The starting design is a 94-residue minibinder set against a DUF2487 family protein from Alkalicoccobacillus.

Target sequence: MKWNTKDIKVYQQQKQYVDTVLIPLLPMSPGKELARSVTQSEYSMAISDELERMYQGRLIVSLPFTYQPVGSYESVLDQLNQWIHAWREDGIKHVVLVTSDSEWRSYETALSGTLIWLAAVSLSTMEPKERMNICSQIAQDLAPIFKKEWS

Starting binder: DEDSDVAVSVLFDDSDSSSQGTVLVVVLQFLRMASRSDDDGDGDDDDDFLDLIDSEDIEIMMEFLREKAESGKNAKIIKKILRKLKAVLRRRSR

In silico complex, binder last:
Amino acid sequence: MKWNTKDIKVYQQQKQYVDTVLIPLLPMSPGKELARSVTQSEYSMAISDELERMYQGRLIVSLPFTYQPVGSYESVLDQLNQWIHAWREDGIKHVVLVTSDSEWRSYETALSGTLIWLAAVSLSTMEPKERMNICSQIAQDLAPIFKKEWS
Amino acid sequence: DEDSDVAVSVLFDDSDSSSQGTVLVVVLQFLRMASRSDDDGDGDDDDDFLDLIDSEDIEIMMEFLREKAESGKNAKIIKKILRKLKAVLRRRSR
């Protein structure tokens, strides 16, 4: 399910079946790290879109969580865990976080959701069919993580 | 693809709670690459996918794979992937 009024209405009517939220974690980094942060964000969103397509009967993709990737993530972590808590209070059973920012691995035990780190792939040079095929295959390769999450 | 399917199955049977998602992503992103090359390990055409990944992320993947190789499971295929990643970094340092 996507973040739009049509799909949110279905989510609210089908909460016993739609029990999983996917939250993309997107770094915002102007300056010398801008290109890298955009590449990471594009890839995380592309894979999130494929996961939504695969699991649209059970999974909703949240608005991305955006942050500045500077210094300590302690305050960013607290805000993210508040988002996760809000979803769990709404009846969500499984929270999955998708990112290409490796700093989140240092916080994995403090995160209240399942962290998936993906090495970012530069998609901009691919033909549309090749990009779709690669992203679809990578999303399918993530299926065992979701199977374990849902077991 | 048969070798990649077997490697994925074995890796998922490991109980490593803190690194499981990262393990899957690194191994699966490169199992497709490993399945395209023969077992000679010298396929240059397999590196096109890796050329699209930042060197910093390649180093992170290598760190994770070295840790997984120490657990003993799938060490042969993990070391094959590590050699390919290392070759990409050497190419970039010229």

The binder's second helix places E56 and D57 in salt bridges with target R36, while D57 and I60 rest against target W117. In the preceding loop, binder D54 also pairs with target R36, and L52 and I53 lie against target V121. Binder R32, on the first helix, pairs with target D141, and loop residue F12 leans on target P144.

All structures and binding effects here are computed predictions, not measurements. Each design applies several swaps to the incumbent, the best binder so far, and is compared with it.

What do F12→N, R32→V and I60→D do?

Prediction: The design ranks lower. N12 lets go of target P144, and V32 cannot form the salt bridge to target D141. D60 stays against target W117, adding a salt bridge to target R36 and a hydrogen bond to target S102, but these gains apparently fail to cover the losses.

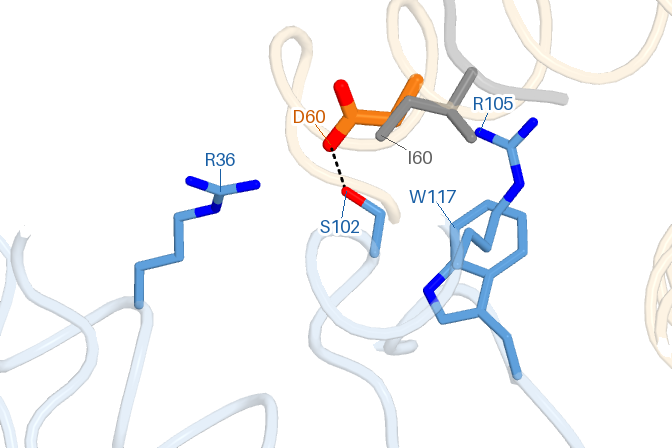
Binder I60→D beside target R36, S102, R105 and W117, with the old side chain gray, the new one orange and target residues blue. Here and below, any dashes link polar atoms that lie close in one sampled model; some don't hold up in repeat predictions, and the text doesn't count them.

How do F12→L, D57→K and M61→W fare?

Prediction: They are expected to hurt badly, and no reliable binding mode emerges. Lysine puts a positive charge where D57 paired with target R36, and tryptophan adds bulk where M61 grazed target A119. Repulsion and crowding are plausible but unconfirmed causes.

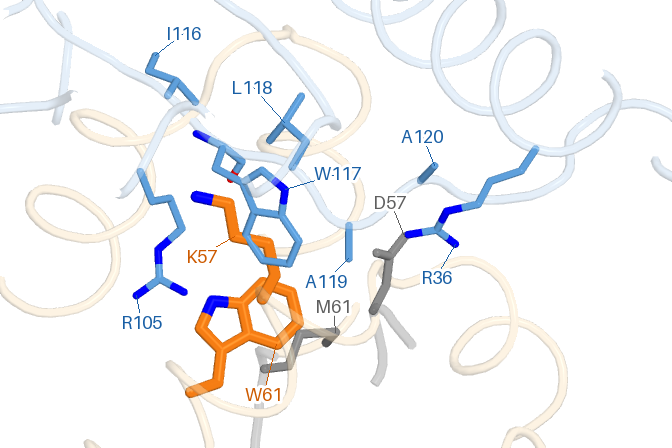
Binder D57→K and M61→W, laid onto the earlier pose, near target R36, W117 and A119.

What follows from R32→W, F49→Q and I53→V?

Prediction: The modelled interface deteriorates. W32 trades the salt bridge to target D141 for hydrophobic contact with target I134 and I138. In the loop, Q49 loses a faint touch on target I134, and the smaller V53 only brushes target V121 and its neighbors. The binder also shifts, which blurs the cause.

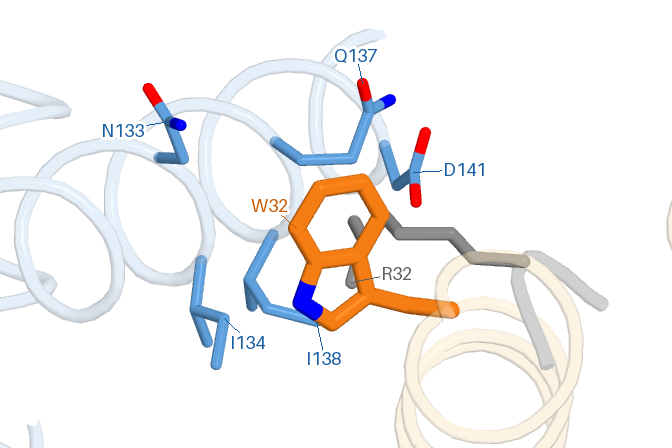
Binder R32→W near target I134, I138 and D141.

What about Q20→M, L24→I and E56→D?

Prediction: The ranking is essentially unchanged. First-helix positions 20 and 24 make no lasting target contact before or after. The shorter D56 loses its salt bridge to target R36, suggesting that this pairing is dispensable while binder D54 and D57 remain.

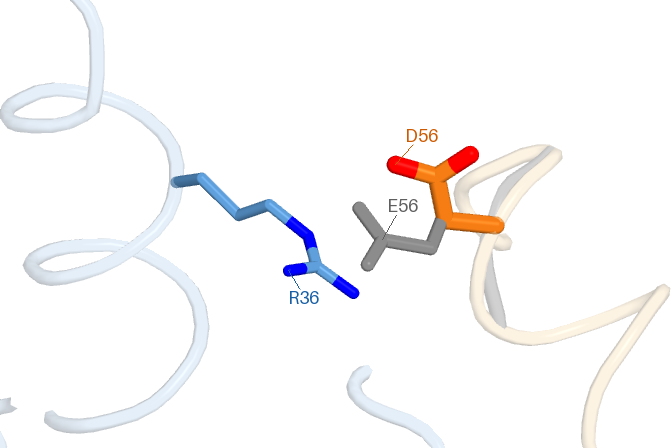
Binder E56→D beside target R36.

Where do T22→S, Q29→S and D46→A lead?

Prediction: The design ranks higher and becomes the incumbent. On the first helix, T22 only skimmed target W117, whereas the smaller S22 hydrogen-bonds to its backbone and nestles against target I116. S29 reaches target D141 with a hydrogen bond that glutamine did not make. Binder S17 and S18 gain hydrogen bonds to target E108, while loop residue A46 stays out of contact. Small hydroxyl side chains may let this helix settle closer.

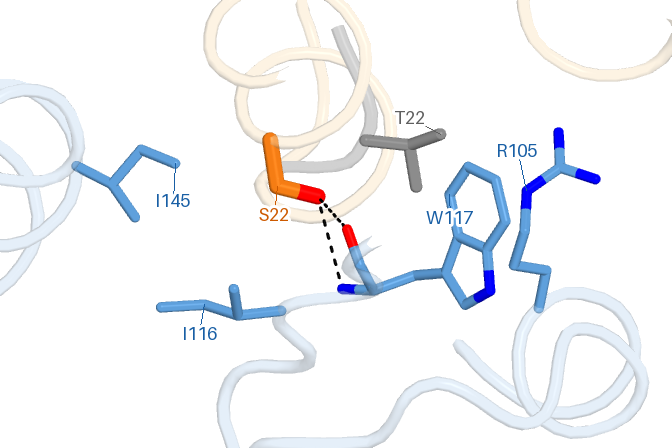
Binder T22→S near target I116 and W117.

What happens with S17→T, V25→A and I53→H?

Prediction: The design is far inferior by the score, with no dependable placement on the target. S17 had hydrogen-bonded to target E108, V25 had rested on target D141 and L142, and I53 had grazed target A119 to V121. Alanine may leave a gap under the first helix, though any of the swaps could be responsible.

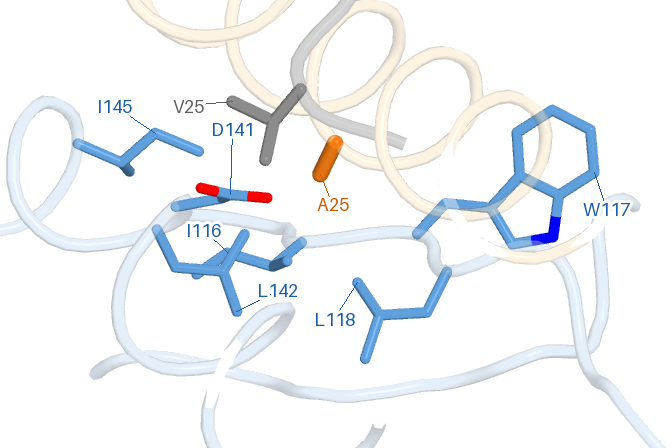
Binder V25→A near target L118, D141 and L142.

How does the binder take F12→E, L52→R and K76→D?

Prediction: It ranks about level, and the incumbent stays. R52 keeps contact with target V121, extends to M126, and hydrogen-bonds to target S122 and T125. However, E12 gives up target P144 and K148, and binder S19 loses its backbone bond to target L115. Gains and losses may cancel. Position 76, on the third helix, remains out of contact.

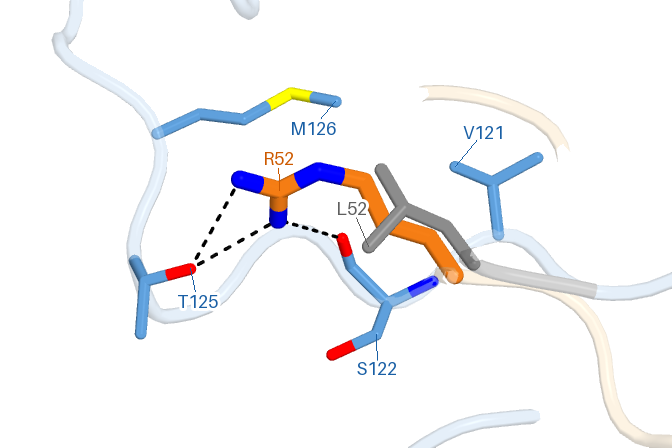
Binder L52→R beside target V121, S122, T125 and M126.

What comes of Q20→D and D54→E?

Prediction: The pair is expected to enhance affinity and is carried forward. D20 forms a salt bridge with target R105 where glutamine had no steady partner, and neighboring binder S19 now hydrogen-bonds to that arginine. The longer E54 keeps its salt bridge to target R36 and also lies against it. Both acids complement positive target charges, though their shares cannot be separated.

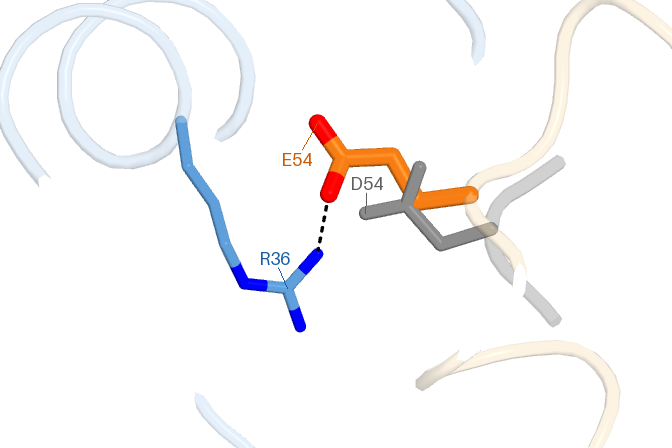
Binder D54→E beside target R36.

What is the effect of F12→L, S22→D, F30→P and F64→M?

Prediction: The design is inferior by the score. P30 abandons the hydrophobic patch of target A119, V121 and I138, and proline may also distort the first helix. D22 loses the bond to the backbone of target W117, and L12 only grazes target P144. M64 gains contact with target R105 and W117, but the binder shifts and its S18 and S19 lose hydrogen bonds.

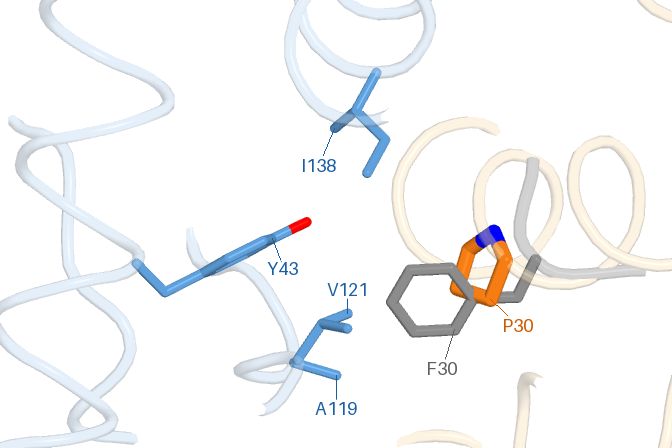
Binder F30→P near target Y43, A119, V121 and I138.

How do V23→T, D45→G, F49→I and E54→D compare?

Prediction: They make no clear difference and are not kept. T23 still rests on target W117, I49 still covers target V121 and I134, and position 45 stays free. D54 retains the salt bridge to target R36. Binder D20 loses its pairing with target R105, so that bridge appears not to be essential.

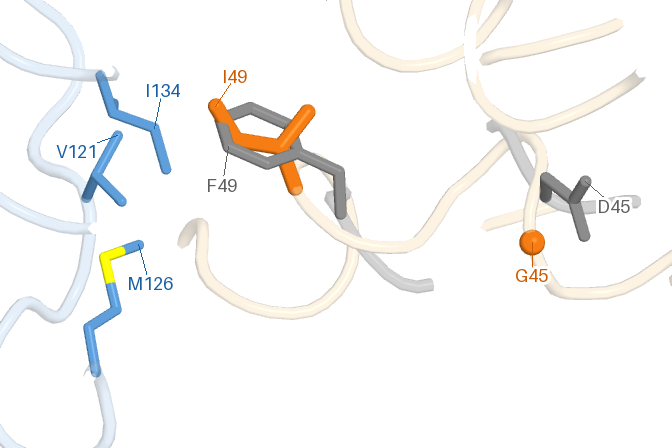
Binder F49→I and D45→G, with target V121, M126 and I134.

What do S17→N, S19→N, R32→S and F64→S bring?

Prediction: They are expected to reduce affinity. N17 loses the hydrogen bond to target E108. N19, early in the first helix, loses both its side-chain bond to target E108 and its backbone pairing with target L115, perhaps because asparagine is too large here. S32 no longer reaches target D141, and a new hydrogen bond from S64 to target R105 seems insufficient compensation.

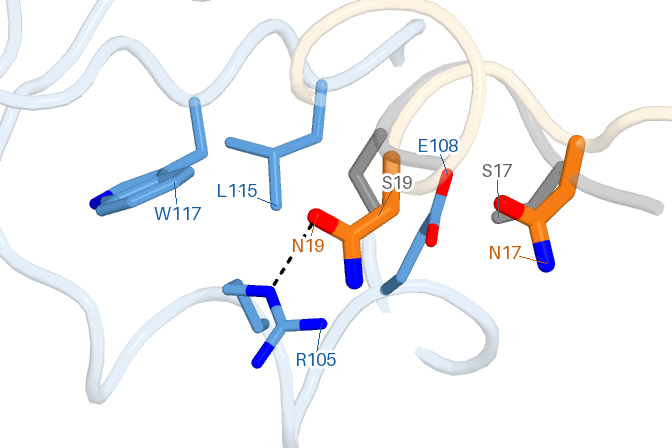
Binder S19→N and S17→N near target R105, E108 and L115.

And S22→L, R32→D and D57→V?

Prediction: The design ranks much lower, without a trustworthy pose. Leucine lacks the hydroxyl with which S22 bonded to the backbone of target W117. D32 would put a like charge near target D141, and V57 cannot pair with target R36. Each swap removes a polar partnership, so none can be singled out.

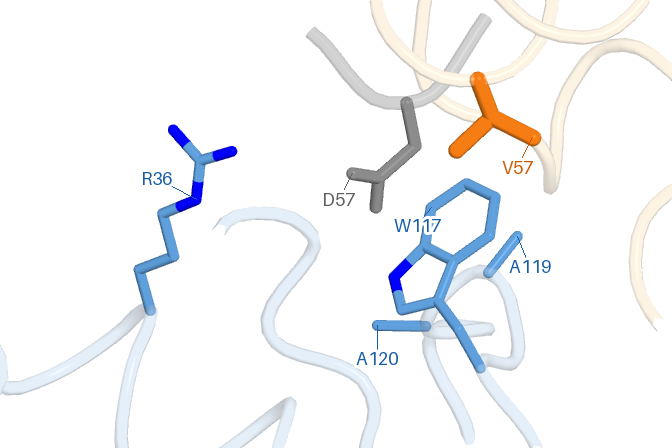
Binder D57→V near target R36, W117 and A119.

What results from S15→Q, R32→H, M33→Y and E54→Q?

Prediction: The modelled interface deteriorates sharply. H32 loses target D141, and Y33 loses methionine's contacts with target I134, Q137 and I138, suggesting that this end of the first helix disengages. Neutral Q54 holds target R36 by a hydrogen bond instead of a salt bridge. Q15 loses a faint touch on target K148, and binder S19 parts from target L115.

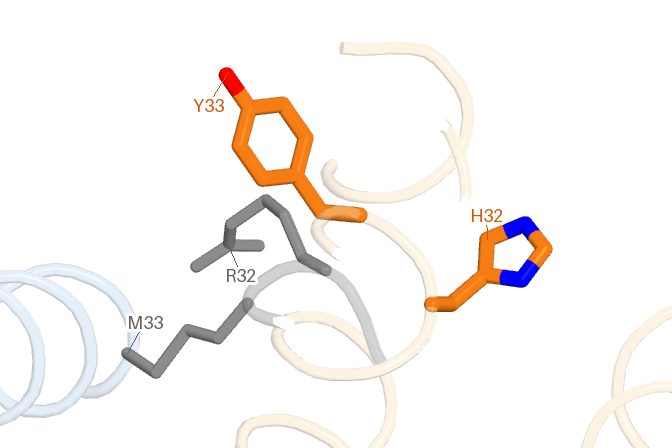
Binder M33→Y and R32→H, with the old binder laid onto the new pose and no target residues drawn.

How do S19→N and R32→K play out?

Prediction: They are expected to hurt. K32 preserves the salt bridge to target D141, but N19 again loses the backbone pairing with target L115, along with side-chain bonds to target R105 and E108. Binder D20 and E54 also lose their salt bridges. Position 19 is the likelier cause, though it is never changed alone.

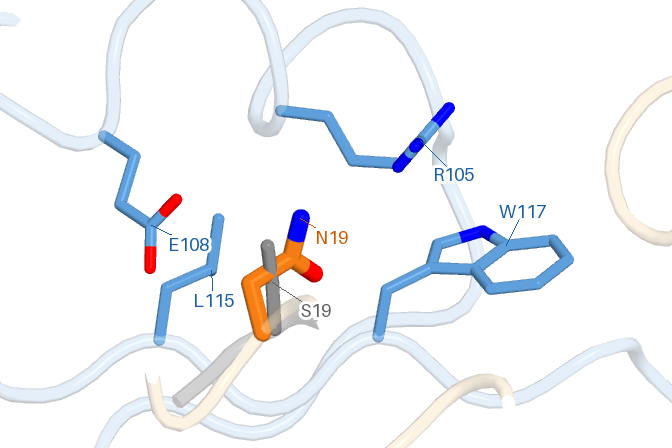
Binder S19→N near target R105, E108, L115 and W117.

What do G21→K, V25→I, R36→E and L52→R do together?

Prediction: The modelled interface improves, giving a new incumbent. K21 lies against target I145, despite the nearby like charge of target K148. The larger I25 adds target I145 to its contacts with D141 and L142. Binder E36, formerly a contact-free arginine, just brushes target Q137. R52 again reaches target T125 and M126, while binder F12 loses target P144 and I145. Since L52→R also appeared in a level design, it cannot take sole credit.

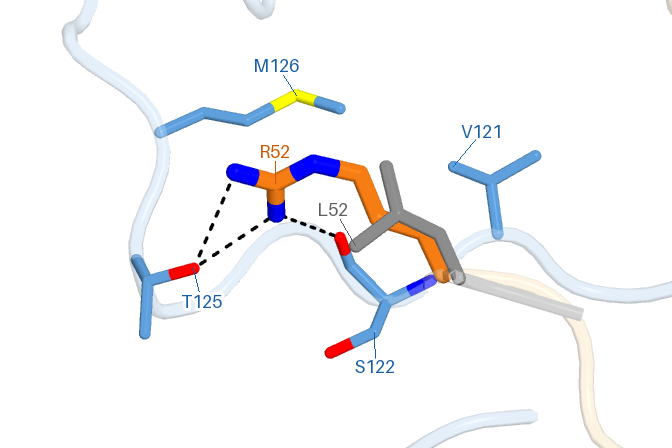
Binder L52→R alongside target V121, S122, T125 and M126.

This design is the overall best, ranking far above the start with a confidently predicted interface. It carries Q20→D, G21→K, T22→S, V25→I, Q29→S, R36→E, D46→A, L52→R and D54→E.

Final binder: DEDSDVAVSVLFDDSDSSSDKSVLIVVLSFLRMASESDDDGDGDDADDFLDRIESEDIEIMMEFLREKAESGKNAKIIKKILRKLKAVLRRRSR

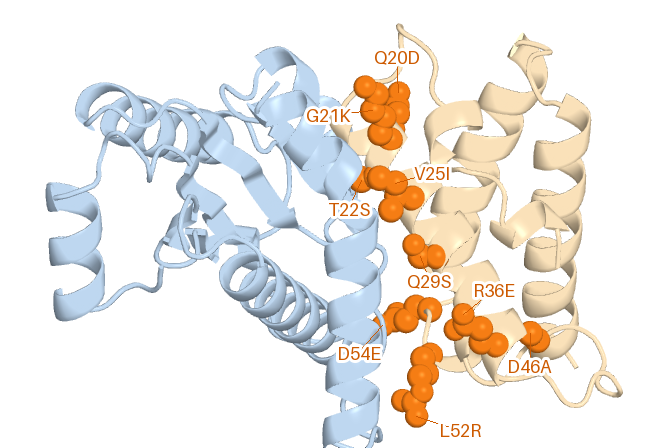
The final complex, target pale blue and binder pale orange, with side chains that differ from the start as orange spheres.

The predictions favor a first helix anchored by small polar residues: serines at binder positions 17 to 19 and 22 for target R105, E108 and the L115–W117 strand, and at 29 for target D141. They favor hydrophobic side chains at binder 25, 30 and 33 against target L142, V121, I138 and I134, and at 60 and 61 against target W117. Favored charges are acids at binder 54 and 57 for target R36, an acid at 20 for target R105, and arginine at 32 for target D141. Arginine at binder 52 suits the target's V121–M126 loop, while the contacts of binder 12 and 56 appear expendable.

The predictions argue against enlarging binder S19 or S22, shrinking position 25, putting proline at 30, replacing R32 or removing the acid at 57. Because swaps always come in groups, each of these preferences is an inference.